The starting design is a 68-residue helical minibinder directed at a DUF4329 domain-containing protein from Lachnospiraceae. All structures and binding effects described here are predicted by computation, not measured in a laboratory.

Target sequence: MIFFDPRSRSDEDYQKDVENGKYDAFRRSDVGGVYTYQTTSDGATLIKDVEPADNDKGHQQTDFLVENGYITSIHSHND

Starting design: SEEEYKKAVVRVLRILAEIILKEGDESLLRKFLSNKKTRALAKRIVKNSKKYPKKMQRYLKIVDKFLQ

Folding the sequences together gives this model.
């Protein structure tokens, strides 16, 4: 394994996480990334969006927490 | 900042529109747009859709259907 890239993670591995309840779904994005989404116990939507990092840190995952139609949390980290 | 928040809204709108295209599930976008401030910002984003790449314009056209 030369590197870890969440976008190169297999569909089977993502589907396993969906079956185990970690995500409601995952999708390959038409713009070249991958995203997952799930409904939290409070009824919020947690969206995780993976795209290439702008500053050569590999890939960036941005977590959006959406509560009552408002983005209440934005958290980014690089892999 | 207000500009960074708008960028976040644009990213979320893209993802929710992709869910509609790929699954037909409109519920997440409808929920997101139920917030008055979010709906108003989405309307402004759609009105200015020409400044975004062509692929994003496709997604904003989908979003527009839910704005009236």

The binder's first helix lies across the target's strands. Its Tyr5, Ala8, Val12, Ile15 and Ile19 cover a largely hydrophobic surface that includes target Tyr35, Ile47, Phe64 and Ile71. Binder Arg11 and Arg14 pair with acidic side chains, while Glu18, Lys22 and Glu23 face the target stretch from Arg27 to Asp30. From the second helix, Phe32 rests against target Val66, Gly69 and Ile71.

## Trial 1: position 53

With Pro53 to Ser, the design ranks about the same. Neither residue at this binder loop position keeps contact with the target, and the starting design is retained.

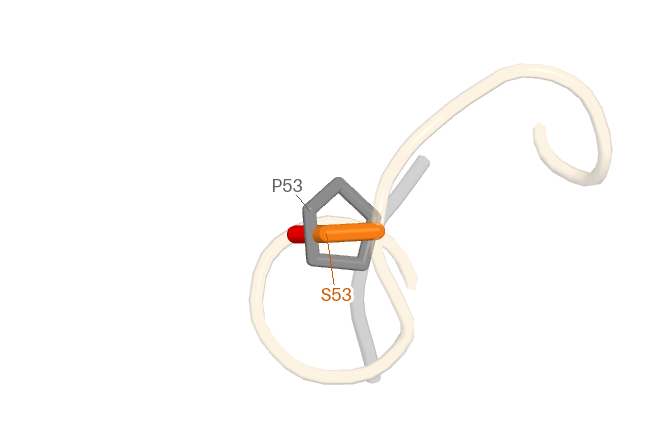
Pro53 to Ser, with the old side chain gray and the new one orange; target residues, blue in close-ups, are too distant to appear. Here and below, any dashes link polar atoms that lie close in one sampled model; the description keeps to bonds found in a majority of the models.

## Trial 2: positions 18 and 23

Glu18 to Asp with Glu23 to Met ranks better, and both are carried forward. Glu18 hydrogen-bonds to target Ser29 but lies near the like-charged Asp30, whereas the shorter Asp18 bonds to target Tyr35. Met23 gives up a salt bridge to target Arg27 and a hydrogen bond to Tyr37, resting instead against Ala25 and Arg27. Reduced repulsion or added nonpolar contact may help, but the substitutions cannot be credited separately.

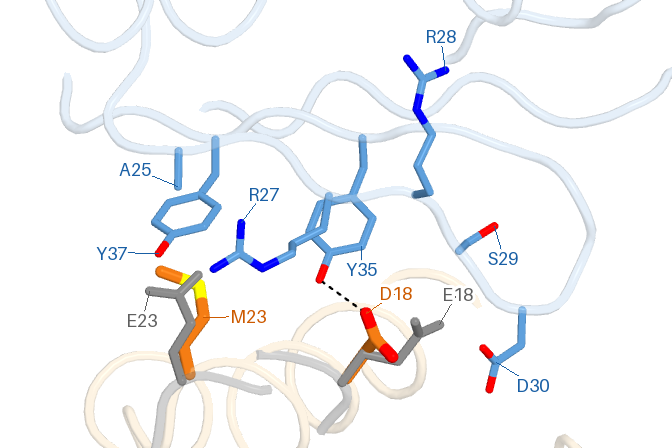
Glu18 to Asp and Glu23 to Met, with target residues including Ala25, Arg27, Ser29, Asp30, Tyr35 and Tyr37.

## Trial 3: position 22

Lys22 to Tyr is expected to give a stronger binder and joins the best design so far. The lysine only grazes target Arg27, Arg28 and Asp30, while the tyrosine lies against Arg27. Binder Asp18 also gains a salt bridge to Arg27, and Met23 reaches target Tyr35. An aromatic ring plausibly suits the arginine's flat, charged group better than another positive side chain does.

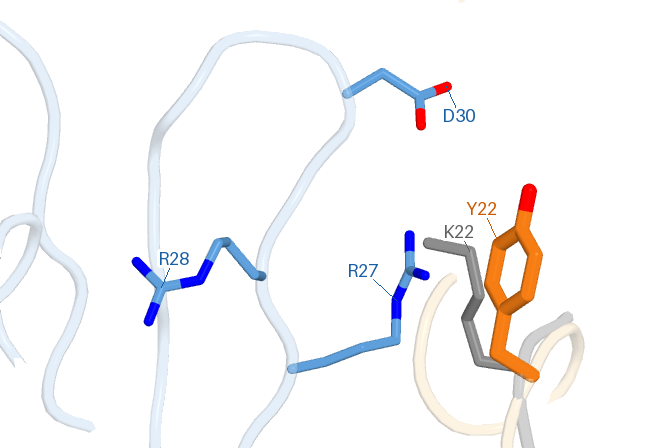
Lys22 to Tyr, beside target Arg27, Arg28 and Asp30.

## Trial 4: positions 5 and 15

Combining Tyr5 to Val and Ile15 to Gln ranks far worse. Beforehand, Tyr5 touches target Tyr70 and Ile71, and Ile15 sits among Tyr35, Ile47 and Asp49. The variant cannot be placed reliably on the target. A polar amide in that mostly hydrophobic site is one possible cause, although either substitution could be responsible.

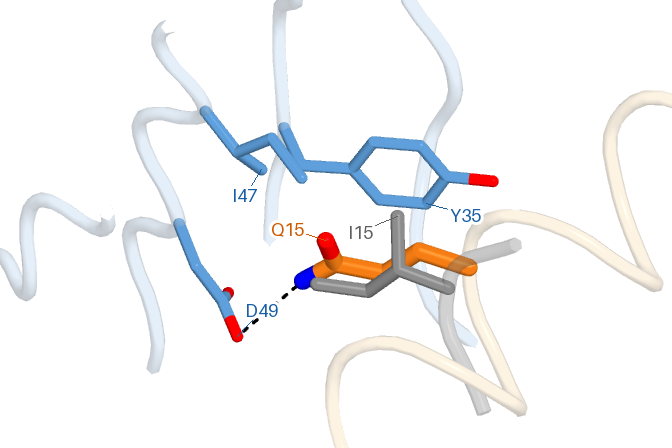
Ile15 to Gln, with target Tyr35, Ile47 and Asp49.

## Trial 5: positions 8 and 18

Ala8 to Tyr plus Asp18 to Phe is expected to make a much weaker binder. Ala8 fits against target Phe64 and Ile74, and Asp18 bonds with Arg27 and Tyr35. No dependable binding geometry emerges for the variant, so crowding at position 8 and loss of charge at 18 remain conjectures.

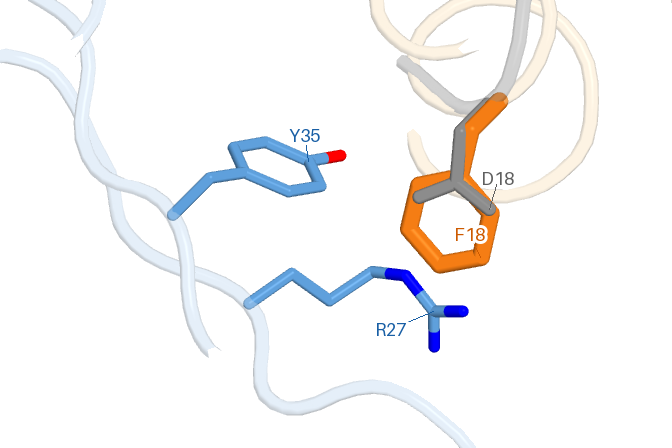
Asp18 to Phe, with the variant overlaid on the earlier design's pose, near target Arg27 and Tyr35.

## Trial 6: position 35

Asn35 to Ser leaves the ranking essentially unchanged and is not kept. This binder loop residue moves its hydrogen bond from the backbone of target Asn68 to that of Gly69, and also touches Tyr70. One small polar side chain appears to stand in for the other.

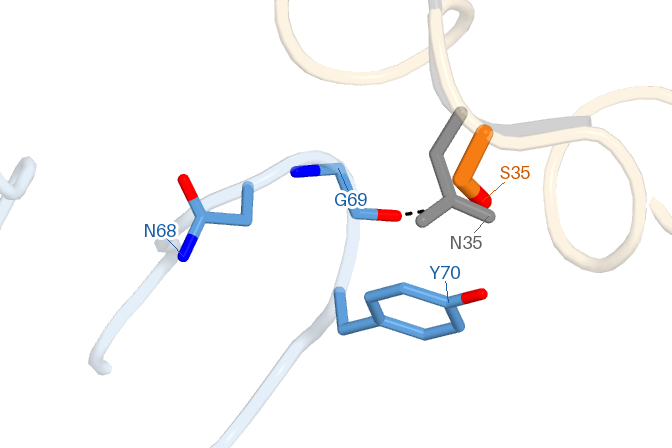
Asn35 to Ser, beside target Asn68, Gly69 and Tyr70.

## Trial 7: position 11

Changing Arg11 to Lys makes no clear difference to the ranking, and arginine stays. It forms salt bridges with target Asp49 and Glu51 and a hydrogen bond with Thr62, while lysine retains only the contact with Phe64. The contacts do not explain why so much can be lost without cost.

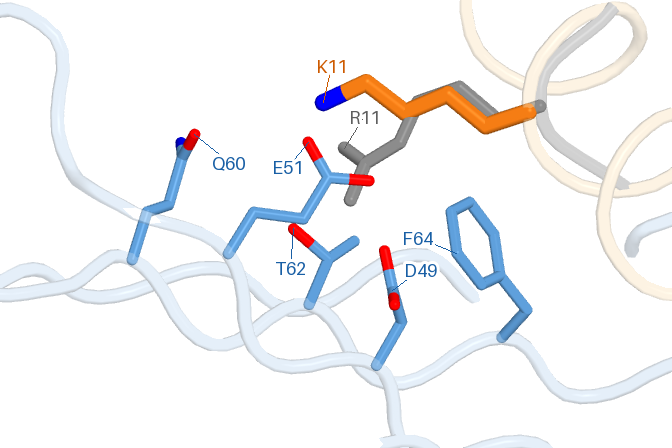
Arg11 to Lys, with target Asp49, Glu51, Gln60, Thr62 and Phe64.

## Trial 8: position 18

The Asp18 to Asn variant ranks worse. Asparagine preserves the hydrogen bond to target Tyr35 but loses the salt bridge to Arg27, and binder Met23 loses contact with target Ala25, Tyr35 and Tyr37. Because the two side chains are similar in size, the negative charge probably matters.

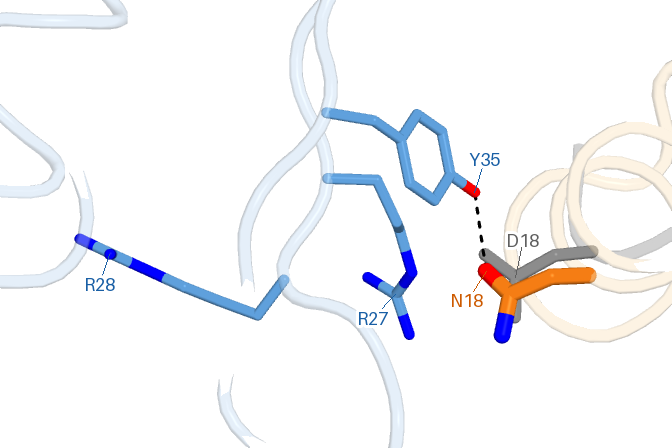
Asp18 to Asn, with target Arg27, Arg28 and Tyr35.

## Trial 9: positions 8 and 11

Together, Ala8 to Ser and Arg11 to Lys rank about level with the best design so far, and neither is adopted. Serine keeps alanine's contacts with target Phe64 and Ile74, and lysine again lacks arginine's polar bonds. Position 8 seems to accept another small residue.

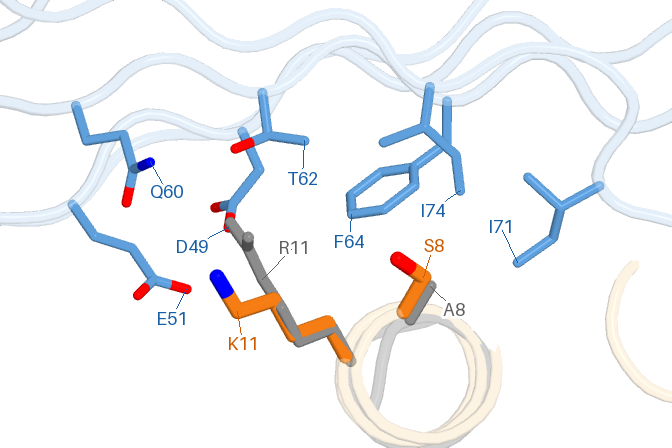
Ala8 to Ser and Arg11 to Lys, with target residues including Asp49, Glu51, Thr62, Phe64 and Ile74.

## Trial 10: positions 12 and 32

With Val12 to Ile and Phe32 to Ala, a much weaker binder is expected. Ile12 adds contact with target Ile47, but Ala32 only brushes Val66 and Gly69 and no longer reaches Ile71. Binder Tyr5 also parts from target Ile71, and Ala8 from Phe64. Removing the ring may leave a cavity, though the bulkier Ile12 could also displace the first helix.

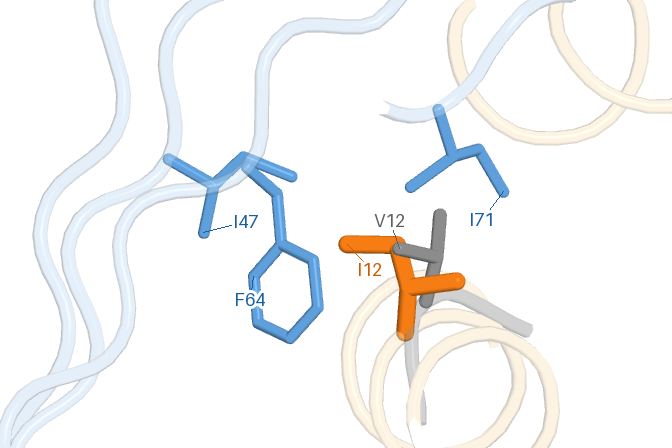
Val12 to Ile, with target Ile47, Phe64 and Ile71.

## Trial 11: positions 16 and 35

Leu16 to Tyr with Asn35 to Leu ranks about the same and is not carried forward. Tyr16 meets target Ile47 more fully than leucine does, while Leu35 touches Gly69 and Tyr70 without the hydrogen bond to the Asn68 backbone. These changes may be minor or may cancel.

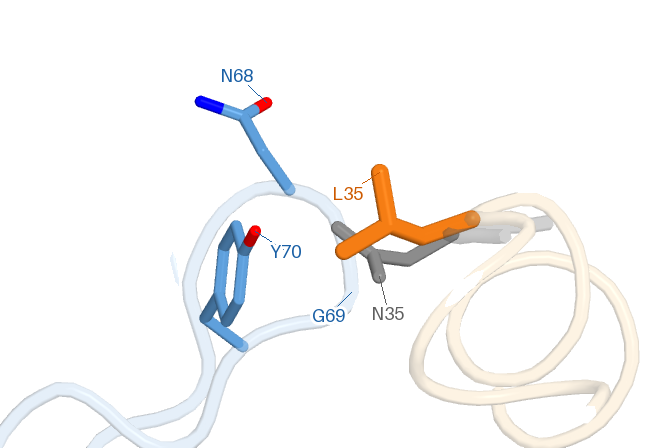
Asn35 to Leu, beside target Asn68, Gly69 and Tyr70.

## Trial 12: positions 15 and 32

The variant carrying Ile15 to Met and Phe32 to Arg ranks far worse. Both original residues occupy largely nonpolar sites, around target Ile47 and Ile71 respectively, and the variant's placement is too uncertain to assign contacts. Burying a charge at position 32 could be costly, as could the altered shape at 15.

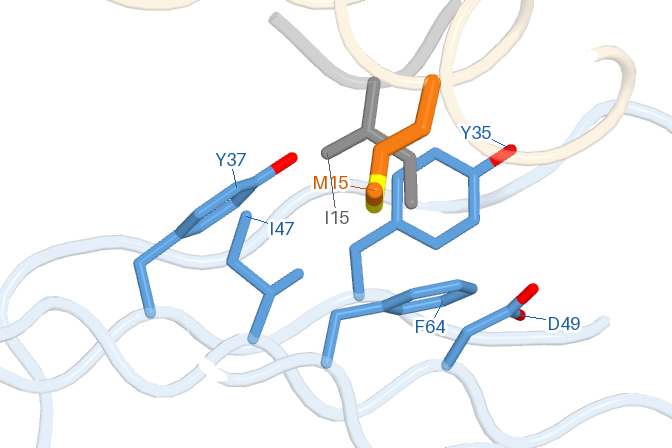
Ile15 to Met, with target Tyr35, Tyr37, Ile47, Asp49 and Phe64.

## Trial 13: positions 22 and 32

Tyr22 to Val and Phe32 to His together are expected to yield a weaker binder. Val22 still touches target Arg27, but without a ring. His32 keeps contact with target Ile71 and hydrogen-bonds to the Gly69 backbone, yet loses Val66. Poorer surface coverage at either position could account for the decline.

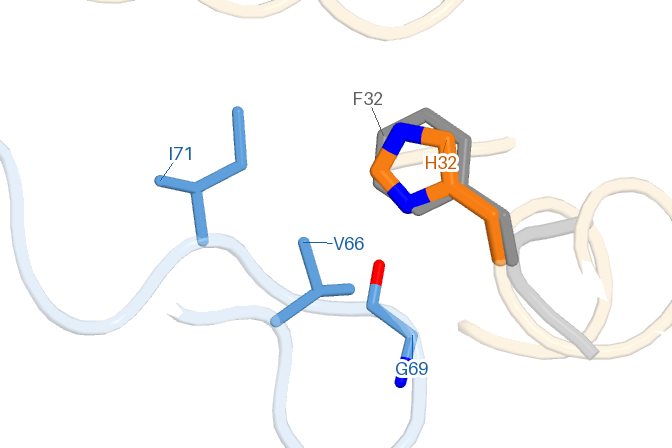
Phe32 to His, with target Val66, Gly69 and Ile71.

## Trial 14: positions 5 and 31

After Tyr5 to Glu and Lys31 to Leu, the ranking is essentially unchanged, and neither is kept. Glu5 loses tyrosine's hold on target Ile71 and scarcely reaches Tyr70, while either residue at 31 only skims target Gly69. The ring at position 5 appears dispensable here.

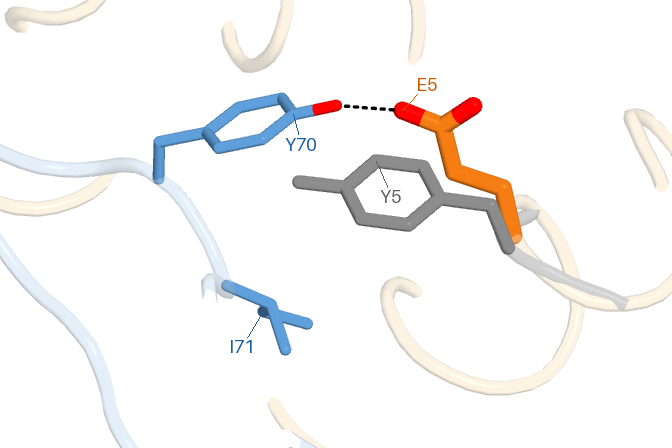
Tyr5 to Glu, beside target Tyr70 and Ile71.

## Trial 15: positions 11 and 18

Pairing Arg11 to Asn with Asp18 to Asn ranks far worse. Asn11 keeps only the contact with target Phe64, and Asn18 replaces the salt bridge to Arg27 with a hydrogen bond. Binder Ile19 and Met23 also lose touch with target Tyr35. The drop exceeds that for Asn18 alone, suggesting that position 11 benefits from the length or positive charge that arginine and lysine share.

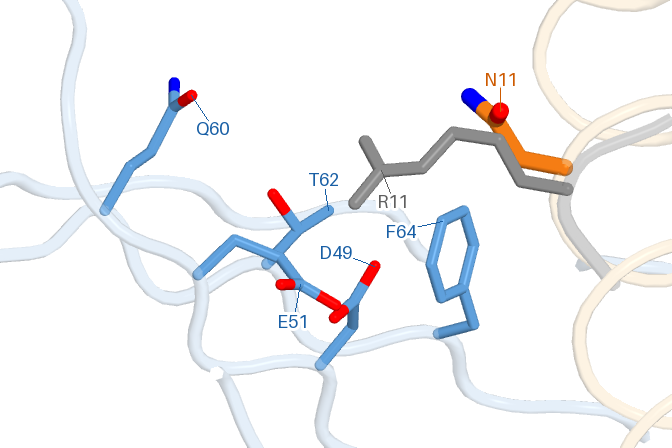
Arg11 to Asn, with target Asp49, Glu51, Gln60, Thr62 and Phe64.

## Trial 16: positions 5 and 18

Tyr5 to Phe with Asp18 to Glu ranks better and becomes the best design so far. Phe5 stays against target Tyr70 and Ile71, without the backbone hydrogen bond. Glu18 retains the bonds to target Arg27 and Tyr35 and extends to Ser29 and the Asp30 backbone, despite the nearby like charge. Binder Tyr22, Lys55 and Tyr59 gain contacts with Asp30, while Met23 withdraws from the target.

Glu18 is the starting residue, but it now pairs with Arg27, so its value may depend on its neighbours at 22 and 23. Its contribution cannot be separated from that of Phe5.

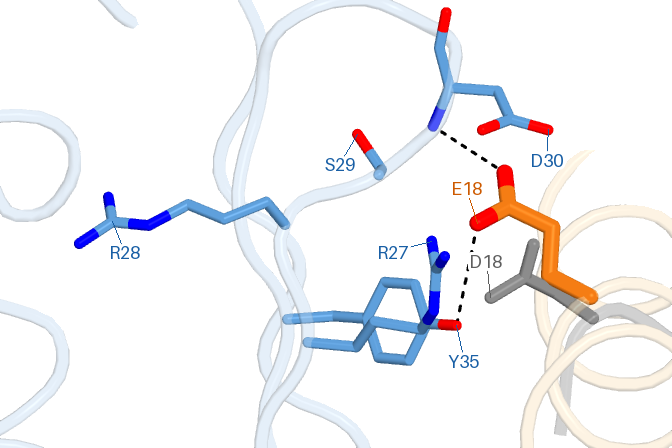
Asp18 to Glu, with target Arg27, Arg28, Ser29, Asp30 and Tyr35.

## Trial 17: positions 14 and 35

Arg14 to Met plus Asn35 to Val is expected to give a much weaker binder. Arg14 touches target Val31 and forms salt bridges with Asp49 and Glu51, whereas methionine makes no lasting contact. Val35 stays against target Gly69 and Tyr70 but loses the bond to Asn68. Earlier tolerance of serine and leucine at 35 points toward the lost arginine, though neither substitution is tested alone.

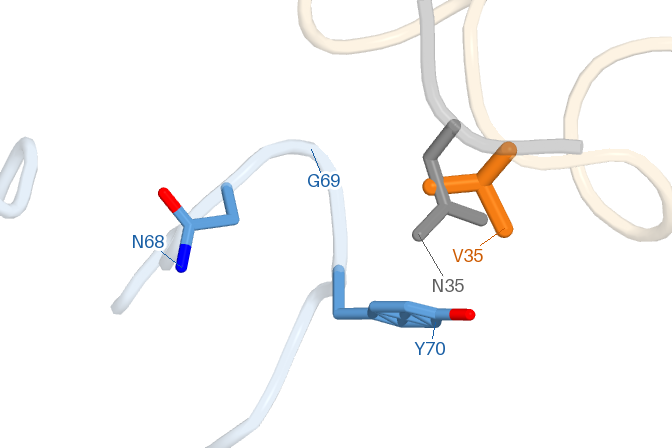
Asn35 to Val, beside target Asn68, Gly69 and Tyr70.

## Trial 18: position 22

Changing Tyr22 to Glu ranks worse. Tyrosine lies against target Arg27 and hydrogen-bonds to Asp30. Glu22 leaves Asp30 and forms a salt bridge with Arg27, while binder Glu18 loses its own. The two glutamates may compete for one arginine.

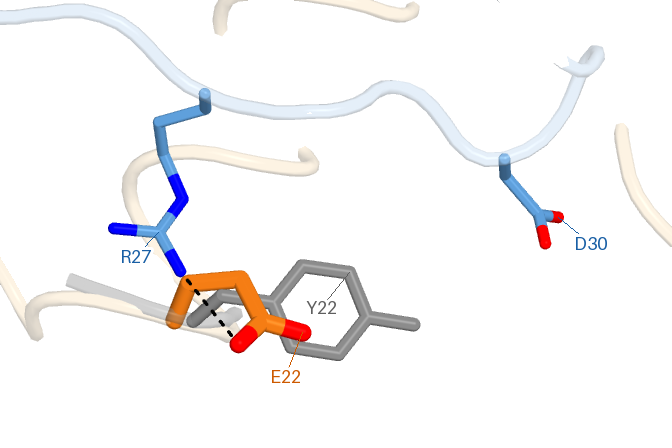
Tyr22 to Glu, with target Arg27 and Asp30.

## The final design and what the target wants

The design from trial 16 is the overall best and ranks far better than the start. Its net substitutions are Tyr5 to Phe, Lys22 to Tyr and Glu23 to Met.

Final design: SEEEFKKAVVRVLRILAEIILYMGDESLLRKFLSNKKTRALAKRIVKNSKKYPKKMQRYLKIVDKFLQ

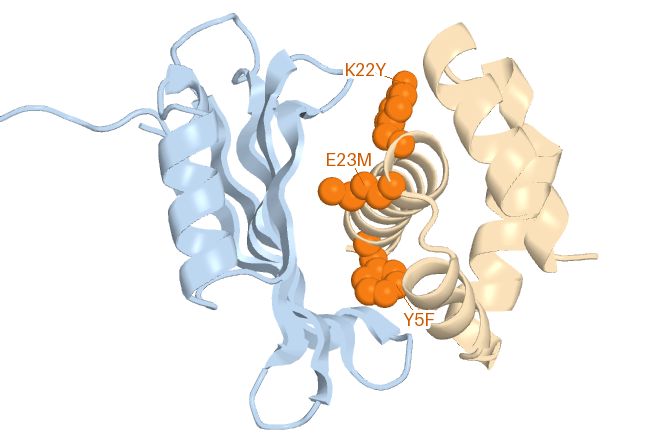
The whole final complex, with the target pale blue, the binder pale orange and side chains that differ from the start as orange spheres.

The predictions favor a nonpolar center, with binder Ala8, Val12, Ile15, Ile19 and Phe32 covering the target's strands. They suggest keeping position 8 small, 15 branched and hydrophobic, and 32 large, nonpolar and aromatic, although this evidence comes from paired substitutions.

Around that center, they favor an acidic residue at binder position 18 and tyrosine at 22, both engaging target Arg27, and long, positive side chains at 11 and 14 near target Asp49 and Glu51. Binder positions 5, 16, 31 and 53 appear more permissive, and 35 accepts serine or leucine.

The clearest choices to avoid are a neutral amide at 18 and lysine or glutamate at 22. Less certainly, the predictions also disfavor bulk at 8, a polar residue at 15, a small or polar residue at 32, and loss of positive charge at 11 or 14.